# Design review: an antibody Fv against a Herbidospora GAF domain

The starting design is an antibody Fv set against a GAF domain-containing protein from Herbidospora, possibly just one domain of it. All structures and binding effects here are inferred by computation, not observed.

Target: MSGPGVEFLLANVLQGVADLSGVDGAALRLLDDTDRLRMVGATDEDGWVLERAGCSALSVPLIEGREVIGELTLYTHERHEWSRSEVEKGARLGELVVVALEAMAGGRTESSASGQVR

Starting design: VH: QVQLVQSGAEVKKPGSSVKVSCKASGGTLSRYAISWVRQAPGQGLEWMGGIIRVFGTLNYAQKFQGRVTITADESTSTAYMELSSLRSEDTAVYYCARGSPIAAAYSAWLFAALDIWGQGTTVTVSS VL: QSALTQPASVSASPGQSITISCTGTSSDVGYYDFVSWYQQHPGKAPKLLIFDVSKRPSGVSHRFSGSKSGNTASLTISGLQAEDEADYYCSSLDDSDKLVFGTGTKVTVL

Predicted starting complex, target first:
Amino acid sequence: MSGPGVEFLLANVLQGVADLSGVDGAALRLLDDTDRLRMVGATDEDGWVLERAGCSALSVPLIEGREVIGELTLYTHERHEWSRSEVEKGARLGELVVVALEAMAGGRTESSASGQVR
Amino acid sequence: QVQLVQSGAEVKKPGSSVKVSCKASGGTLSRYAISWVRQAPGQGLEWMGGIIRVFGTLNYAQKFQGRVTITADESTSTAYMELSSLRSEDTAVYYCARGSPIAAAYSAWLFAALDIWGQGTTVTVSS
Amino acid sequence: QSALTQPASVSASPGQSITISCTGTSSDVGYYDFVSWYQQHPGKAPKLLIFDVSKRPSGVSHRFSGSKSGNTASLTISGLQAEDEADYYCSSLDDSDKLVFGTGTKVTVL
């Protein structure tokens, strides 16, 4: 499910995550049907190219039930050592991202069910 | 129900290598941390390292760094552990085990708890 | 990295409770709350009993409980039964994100 509204909502969620984390940006990847991580959103251009030299990144697995569904990456544009408190905060923000993704999917599911002609 | 099925027992000479396979039955390995744990006769459990295929994560115990290579093949749902330069001290039962996905803030935490274990593979190293 | 210290053996009569200690350092047991416990019967693979210090996987008896204080984790088996006779191992994720097992404890039911 995708569209301008969903992309806008996701971008706002990721910006909120970055702001609350005190990091320079955030990026989201989701597993597709072939178990490959597919980039679905980022706060800026650097998030779309995470391989850039000099960036520090915290990889937060996104868990739904007992299954990895994706990865939230929190990044800084400078060298950064991640503290235990920052890692724990990342976990909480990852949980919020999962809730947000479920809400977006739930909204799409309800809309599709109502339509019956989609 | 997911099961981990390992390759059969092996007898090896010192200085050679062994490659043990671990295949998921009834599921996939790619979304889980897969660890290798060995147990020498009459001894305790020793973690060797592990892999998370979807993240490209490799995590090796320092003792085995340089001798162990852990890989995974998504198309066959099979993980592999290769131990080189074998010595008599490497005689052990080698287990693969799947990490339990928990609320994890960091991919390395996915190695913390091993909820599904293979049946073990006996590797004997003798002259 | 040194194995976590457990008593070599513990024994008790059916119906009694036992506690197995797992002592490490501030760099492992004392660093995270990622302590697990495993049961291993002779000739069998280990089975996860406890994770995250005190949580039980689905299907594990409430007779098994876990706790931690400082650098020492504990597994308690209440209402000891014959089938509880096995080897028990703790594990902890250390401050380098490596998994470290304990030395193991043989539980004997008298």

Numbering runs sequentially along each chain. H: and L: mark the heavy and light chains, and unprefixed residues belong to the target.

CDR-H1 meets acidic strand residues, with H:R31 forming salt bridges to D35 and E67. In CDR-H2, H:V54 touches L31, while H:F55 covers L37, P61, V68 and E71. CDR-H3 stretches from the loop residue R66, which pairs with H:D115, across I63 and P61 to the helical V87 and A91. CDR-L1 reaches R84. Each mutant is compared with the baseline, the best design so far.

## 1. H:S100Q + H:P101W + H:A105L

In CDR-H3, H:S100 grazes R66, H:P101 rests against I63 and R66, and H:A105 sits on V87 and A91. The mutant is expected to hurt binding and is dropped. It cannot be placed reliably on the target, so its contacts are unknown. All the replacements are larger and may crowd the interface.

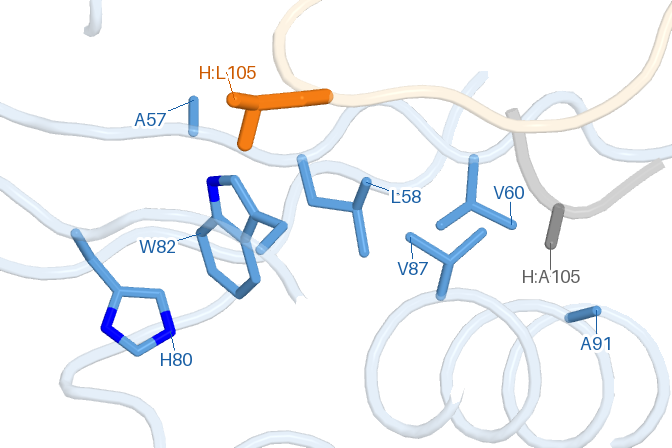
H:A105L overlaid on the baseline pose near V60, V87 and A91, with the old side chain gray, the new one orange and target residues blue. Each close-up shows one of several predicted models, with close polar atoms joined by dashes; the text follows the consensus of the predictions, so the two can differ.

## 2. H:A103K + H:S107I

H:A103 lies at the fringe of E95, and H:S107 brushes S59 and P61. These substitutions are expected to help, and both enter the baseline. H:I107 now presses against P61, a plausible gain from putting a branched hydrocarbon against the proline ring. H:K103 only skims I63 and E95, though its charge may suit the glutamate. H:S100 gains a backbone hydrogen bond to R66, while H:R31 loses its bond to the D32 backbone.

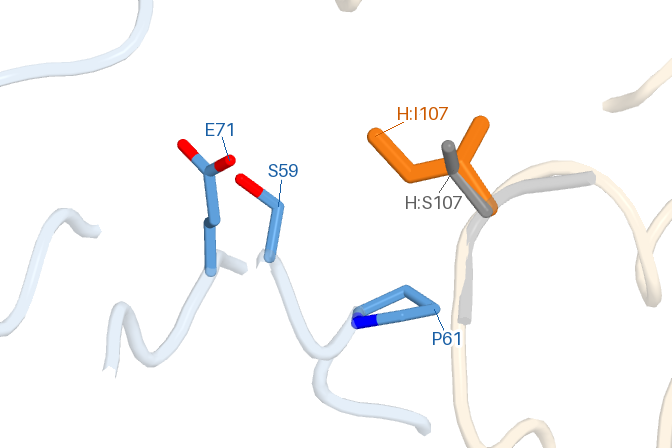
H:S107I beside S59, P61 and E71.

## 3. H:S30L + H:R31Y + H:A105V

H:S30 hydrogen-bonds to D35, H:R31 bridges D35 and E67 while touching L31, and H:A105 meets V87 and A91. The combination is expected to hurt badly, and the baseline stands. No dependable binding arrangement emerges. Leucine and tyrosine cannot supply the serine's side-chain bond or the arginine's charge, and valine adds bulk beside the helix; any of these could matter.

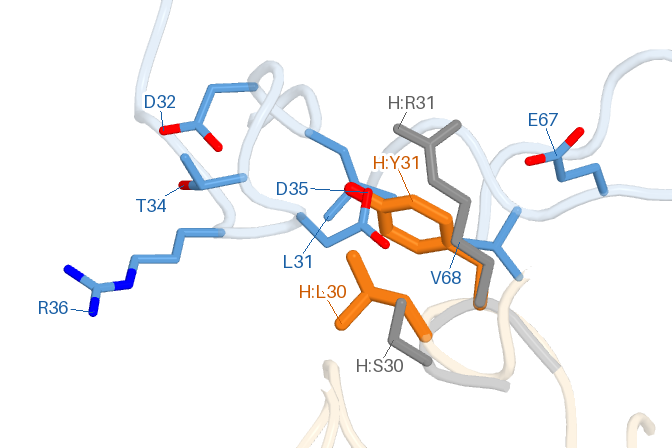
H:R31Y and H:S30L overlaid on the baseline pose near L31, D35 and E67.

## 4. H:S30K + H:Y32K + H:Y106T

H:S30 bonds to D35, H:Y32 leans on E67, and H:Y106 lies against L58 and V87. This mutant is expected to hurt and is set aside. H:K30 bonds to the T34 backbone, and H:K32 to the R66 backbone. H:K32 also pairs with E67, but H:R31 loses that salt bridge, so the added charge seems merely to replace an existing partner. The smaller H:T106 makes only glancing contacts.

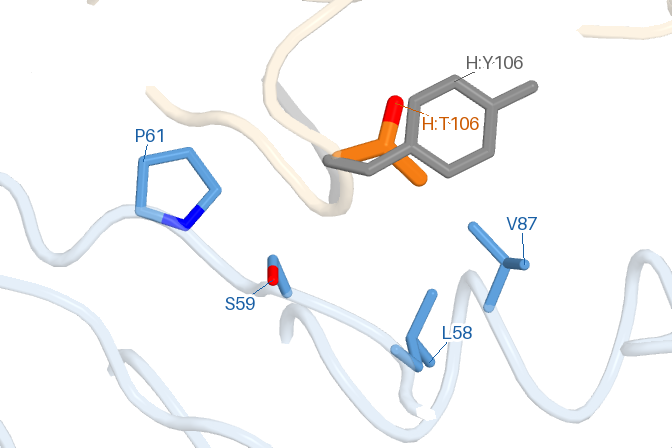
H:Y106T among L58, S59, P61 and V87.

## 5. H:T28N + H:K103Y + L:Y31F

H:T28 is in faint contact with D35, H:K103 with I63 and E95, and L:Y31 with R84. The changes are expected to hurt, so none is kept. Each new residue does find a partner: H:N28 bonds to D35, H:Y103 lies on A91 and E95, and the L:F31 backbone bonds to R84. However, H:S100 loses its hold on R66, and H:R98 comes near that like charge. Those costs, or the loss of the lysine near E95, may outweigh the gains.

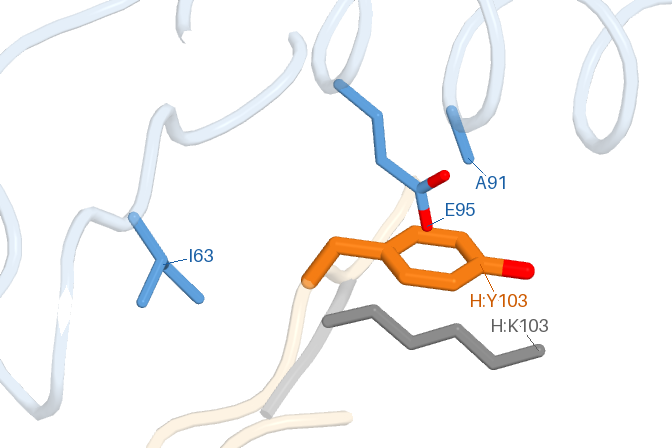
H:K103Y with I63, A91 and E95.

## 6. H:A105G + H:D115E

H:A105 touches V87 and A91, and H:D115 forms a salt bridge with R66. The pair is expected to help and becomes part of the baseline. H:G105 lightly skirts S59, V60, P61, V87 and A91, and H:E115 keeps the bridge. The contacts show no clear gain. Glycine may let the loop settle more easily, or the longer acid may reach R66 with less strain.

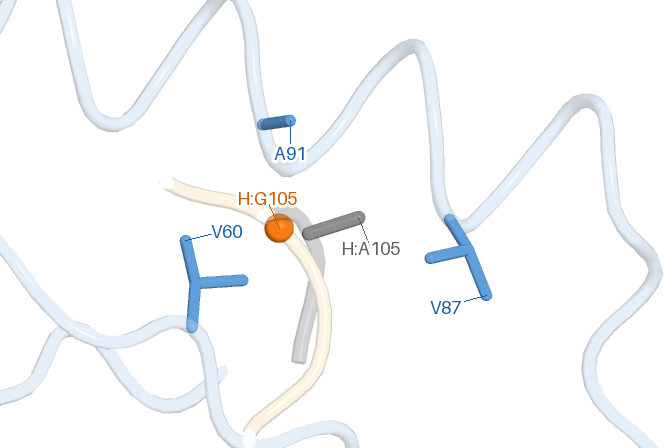
H:A105G near V60, V87 and A91.

## 7. H:P101I + H:Y106Q

H:P101 nestles against I63, R66 and E67, while H:Y106 touches L58. Replacing both is expected to hurt severely, and the mutant is discarded. Its position on the target is uncertain. Proline restricts the backbone, so its removal could unsettle CDR-H3, although the lost aromatic ring could also contribute.

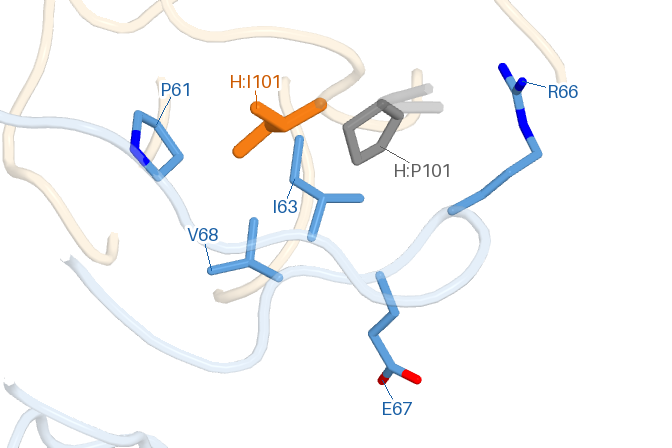
H:P101I with P61, I63, R66, E67 and V68.

## 8. H:R31K + H:S100E + H:P101R

H:R31 bridges D35 and E67 and bonds to the V68 backbone. H:S100 grazes R66, and H:P101 contacts I63, R66 and E67. This set is expected to hurt greatly, leaving the baseline unchanged. H:K31 keeps the salt bridges but not the backbone bond, and H:E100 fails to pair with R66. H:R101 bonds to the R66 backbone but gives up the proline's packing. The H:E115–R66, H:Y32–E67 and H:L110–P61 contacts also disappear, suggesting a wider disturbance of the loops.

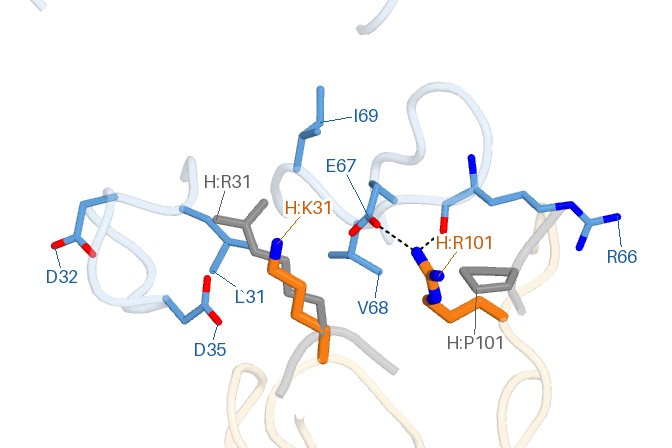
H:R31K and H:P101R near L31, D35, R66, E67 and V68.

## 9. H:I102V + H:Y106Q + L:G30N

H:I102 lies against R66, H:Y106 against L58, and L:G30 has no lasting partner. Together the substitutions are expected to help, and all are carried forward. H:V102 stays on R66, H:Q106 meets V87, and L:N30 just reaches R84. H:P101 gains a backbone hydrogen bond to R66, perhaps because its smaller neighbour allows a closer fit. Glutamine at H:106 is tolerated here, which points to the lost proline as the likelier problem in mutant 7.

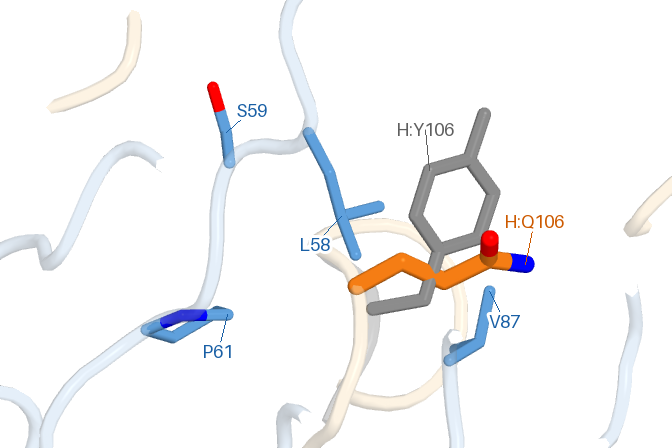
H:Y106Q among L58, S59, P61 and V87.

## 10. H:Y32R + L:Y31G

H:Y32 touches and hydrogen-bonds to E67, while L:Y31 bonds to R84 through its backbone. The mutant is expected to make little difference and is not adopted. L:G31 keeps the R84 bond, which needs no side chain. H:R32 bonds to the R66 backbone but sits near its positive charge, and H:S100, H:P101 and H:V102 lose contacts with R66. New bonds from H:R31 to the V68 backbone and between the H:I107 and S59 backbones may compensate.

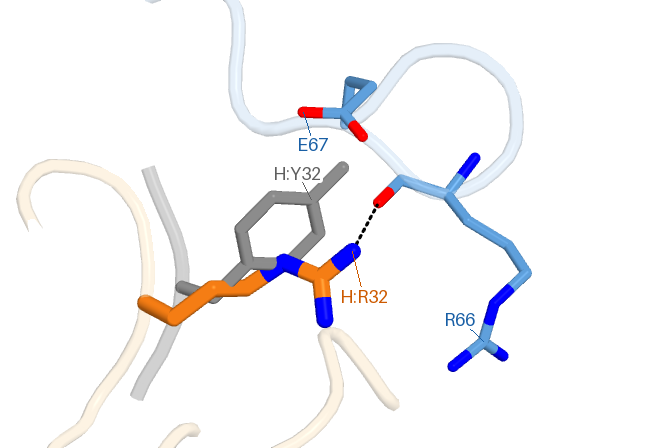
H:Y32R beside R66 and E67.

## 11. H:K103R + H:G105A + H:E115Y

H:K103 rests on E95, H:G105 skims the surface around V60, V87 and A91, and H:E115 pairs with R66. These changes are expected to hurt, and the baseline holds. H:R103 gains a salt bridge to E95, and H:A105 sits on V87 and A91. But H:Y115 finds no steady partner, and H:P101 and H:V102 lose contacts with R66. The weakened hold on R66 is a likely cost, and the restored methyl at H:105 may add to it.

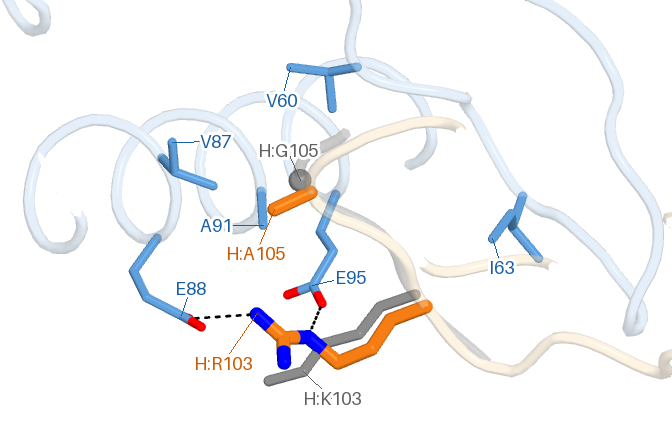
H:G105A and H:K103R near V60, V87, A91 and E95.

## 12. H:S30N + H:A104S

H:S30 bonds to D35, and H:A104 touches P61. The substitutions are expected to leave binding about the same and are not retained. H:N30 and H:S104 reproduce the old contacts. Asparagine can donate a hydrogen bond as serine does, and the hydroxyl added at H:104 finds no bonding partner on the target.

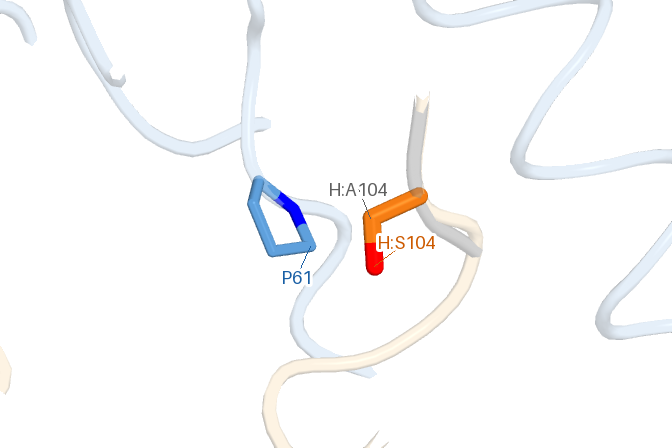
H:A104S against P61.

## 13. H:V54W + H:E115D

H:V54 fits against L31 and D35, and H:E115 bridges to R66. This pair is expected to hurt substantially and is rejected. The prediction settles on no trustworthy complex. Aspartate at H:115 paired with R66 in earlier baselines, so suspicion falls mainly on tryptophan, which may be too large for the valine's space.

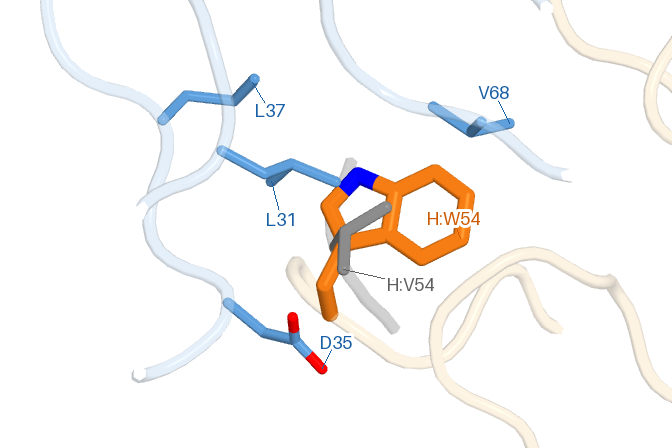
H:V54W overlaid on the baseline pose near L31, D35, L37 and V68.

## 14. H:S100P + H:L110K

H:S100 makes a backbone hydrogen bond to R66, and H:L110 lies on P61. Changing them is expected to hurt a great deal, so the baseline stays. The binding mode becomes uncertain. Proline lacks a backbone NH and could bend the loop, while lysine brings a charge to a nonpolar contact.

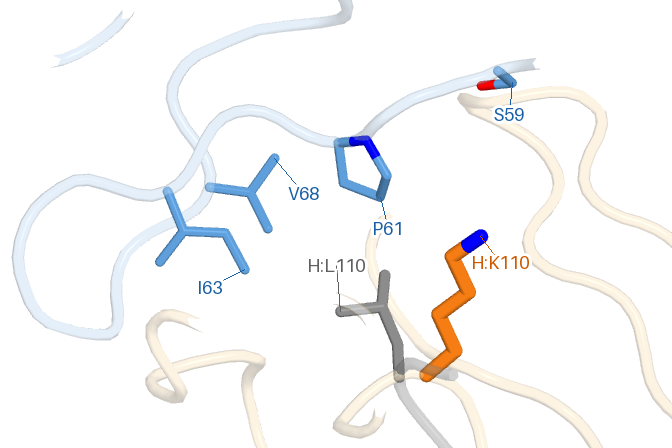
H:L110K near S59, P61, I63 and V68.

## 15. H:E115K + L:N30I

H:E115 pairs with R66, and L:N30 brushes R84. The mutant is expected to hurt and is not kept. H:K115 puts a positive charge beside R66, and L:I30 makes no stable contact. The H:S100–R66 and H:Y32–E67 bonds are lost, although H:R31 and H:P101 gain contacts with V68. Turning attraction into repulsion is the likeliest explanation.

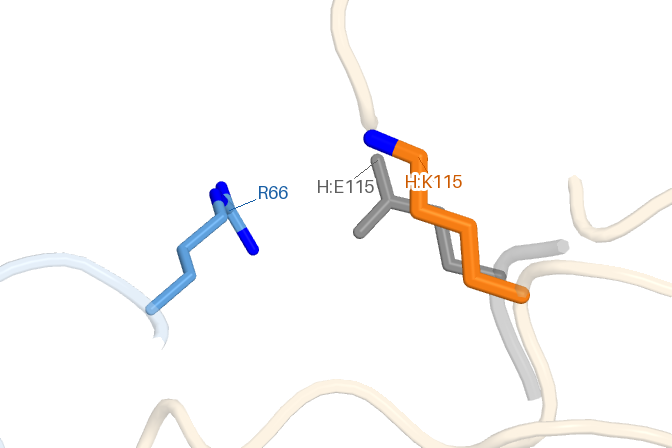
H:E115K beside R66.

## 16. H:F55V + H:G105M

H:F55 spans L37, P61, V68 and E71, while H:G105 passes lightly over V60, V87, A91 and their neighbours. The combination is expected to hurt heavily, and the baseline remains. No reliable placement is found. Valine probably cannot cover the ring's footprint, and methionine may not fit where glycine does.

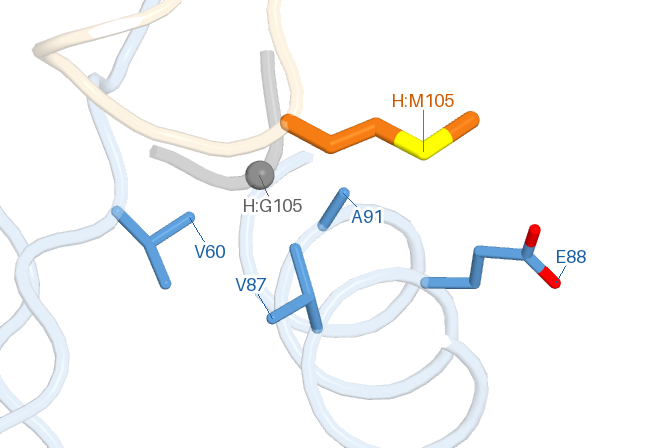
H:G105M near V60, V87, E88 and A91.

## The best design and what the target wants

Mutant 9 is the best overall, with a confidently modelled interface and a large predicted improvement over the start. It carries H:I102V + H:A103K + H:A105G + H:Y106Q + H:S107I + H:D115E + L:G30N.

Final design: VH: QVQLVQSGAEVKKPGSSVKVSCKASGGTLSRYAISWVRQAPGQGLEWMGGIIRVFGTLNYAQKFQGRVTITADESTSTAYMELSSLRSEDTAVYYCARGSPVKAGQIAWLFAALEIWGQGTTVTVSS VL: QSALTQPASVSASPGQSITISCTGTSSDVNYYDFVSWYQQHPGKAPKLLIFDVSKRPSGVSHRFSGSKSGNTASLTISGLQAEDEADYYCSSLDDSDKLVFGTGTKVTVL

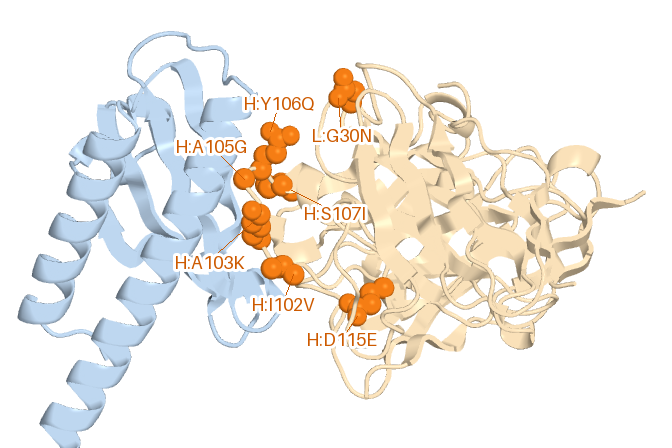
The whole final complex, with the target pale blue, the binder pale orange and side chains that differ from the start as orange spheres.

Every mutant combines substitutions, so individual preferences are inferences. Around R66, the predictions favor an acid at H:115, serine and proline at H:100 and H:101 for their backbone bonds, and valine at H:102. At D35 and E67, they favor arginine at H:31, with a small hydrogen-bond donor at H:30. Tyrosine at H:32 bonds to E67, and extra positive charge there brings no evident gain.

The surface around L31, L37, P61 and V68 is predicted to suit hydrophobic residues of the right size: H:V54, H:F55, H:I107 and H:L110, with a small residue at H:104. Along the helix, the predictions favor glycine at H:105, flanked by H:K103 at E95, H:Q106 at V87 and H:W109 over V87, E88 and A91. L:Y32 rests on R84, while the side chain at L:31 appears dispensable.

The predictions argue against bulk at H:54 or H:105, shrinking H:F55, replacing H:P101, charging H:110 and removing the acid at H:115. They also disfavor mutants that gain contacts elsewhere while giving up the salt bridge to R66.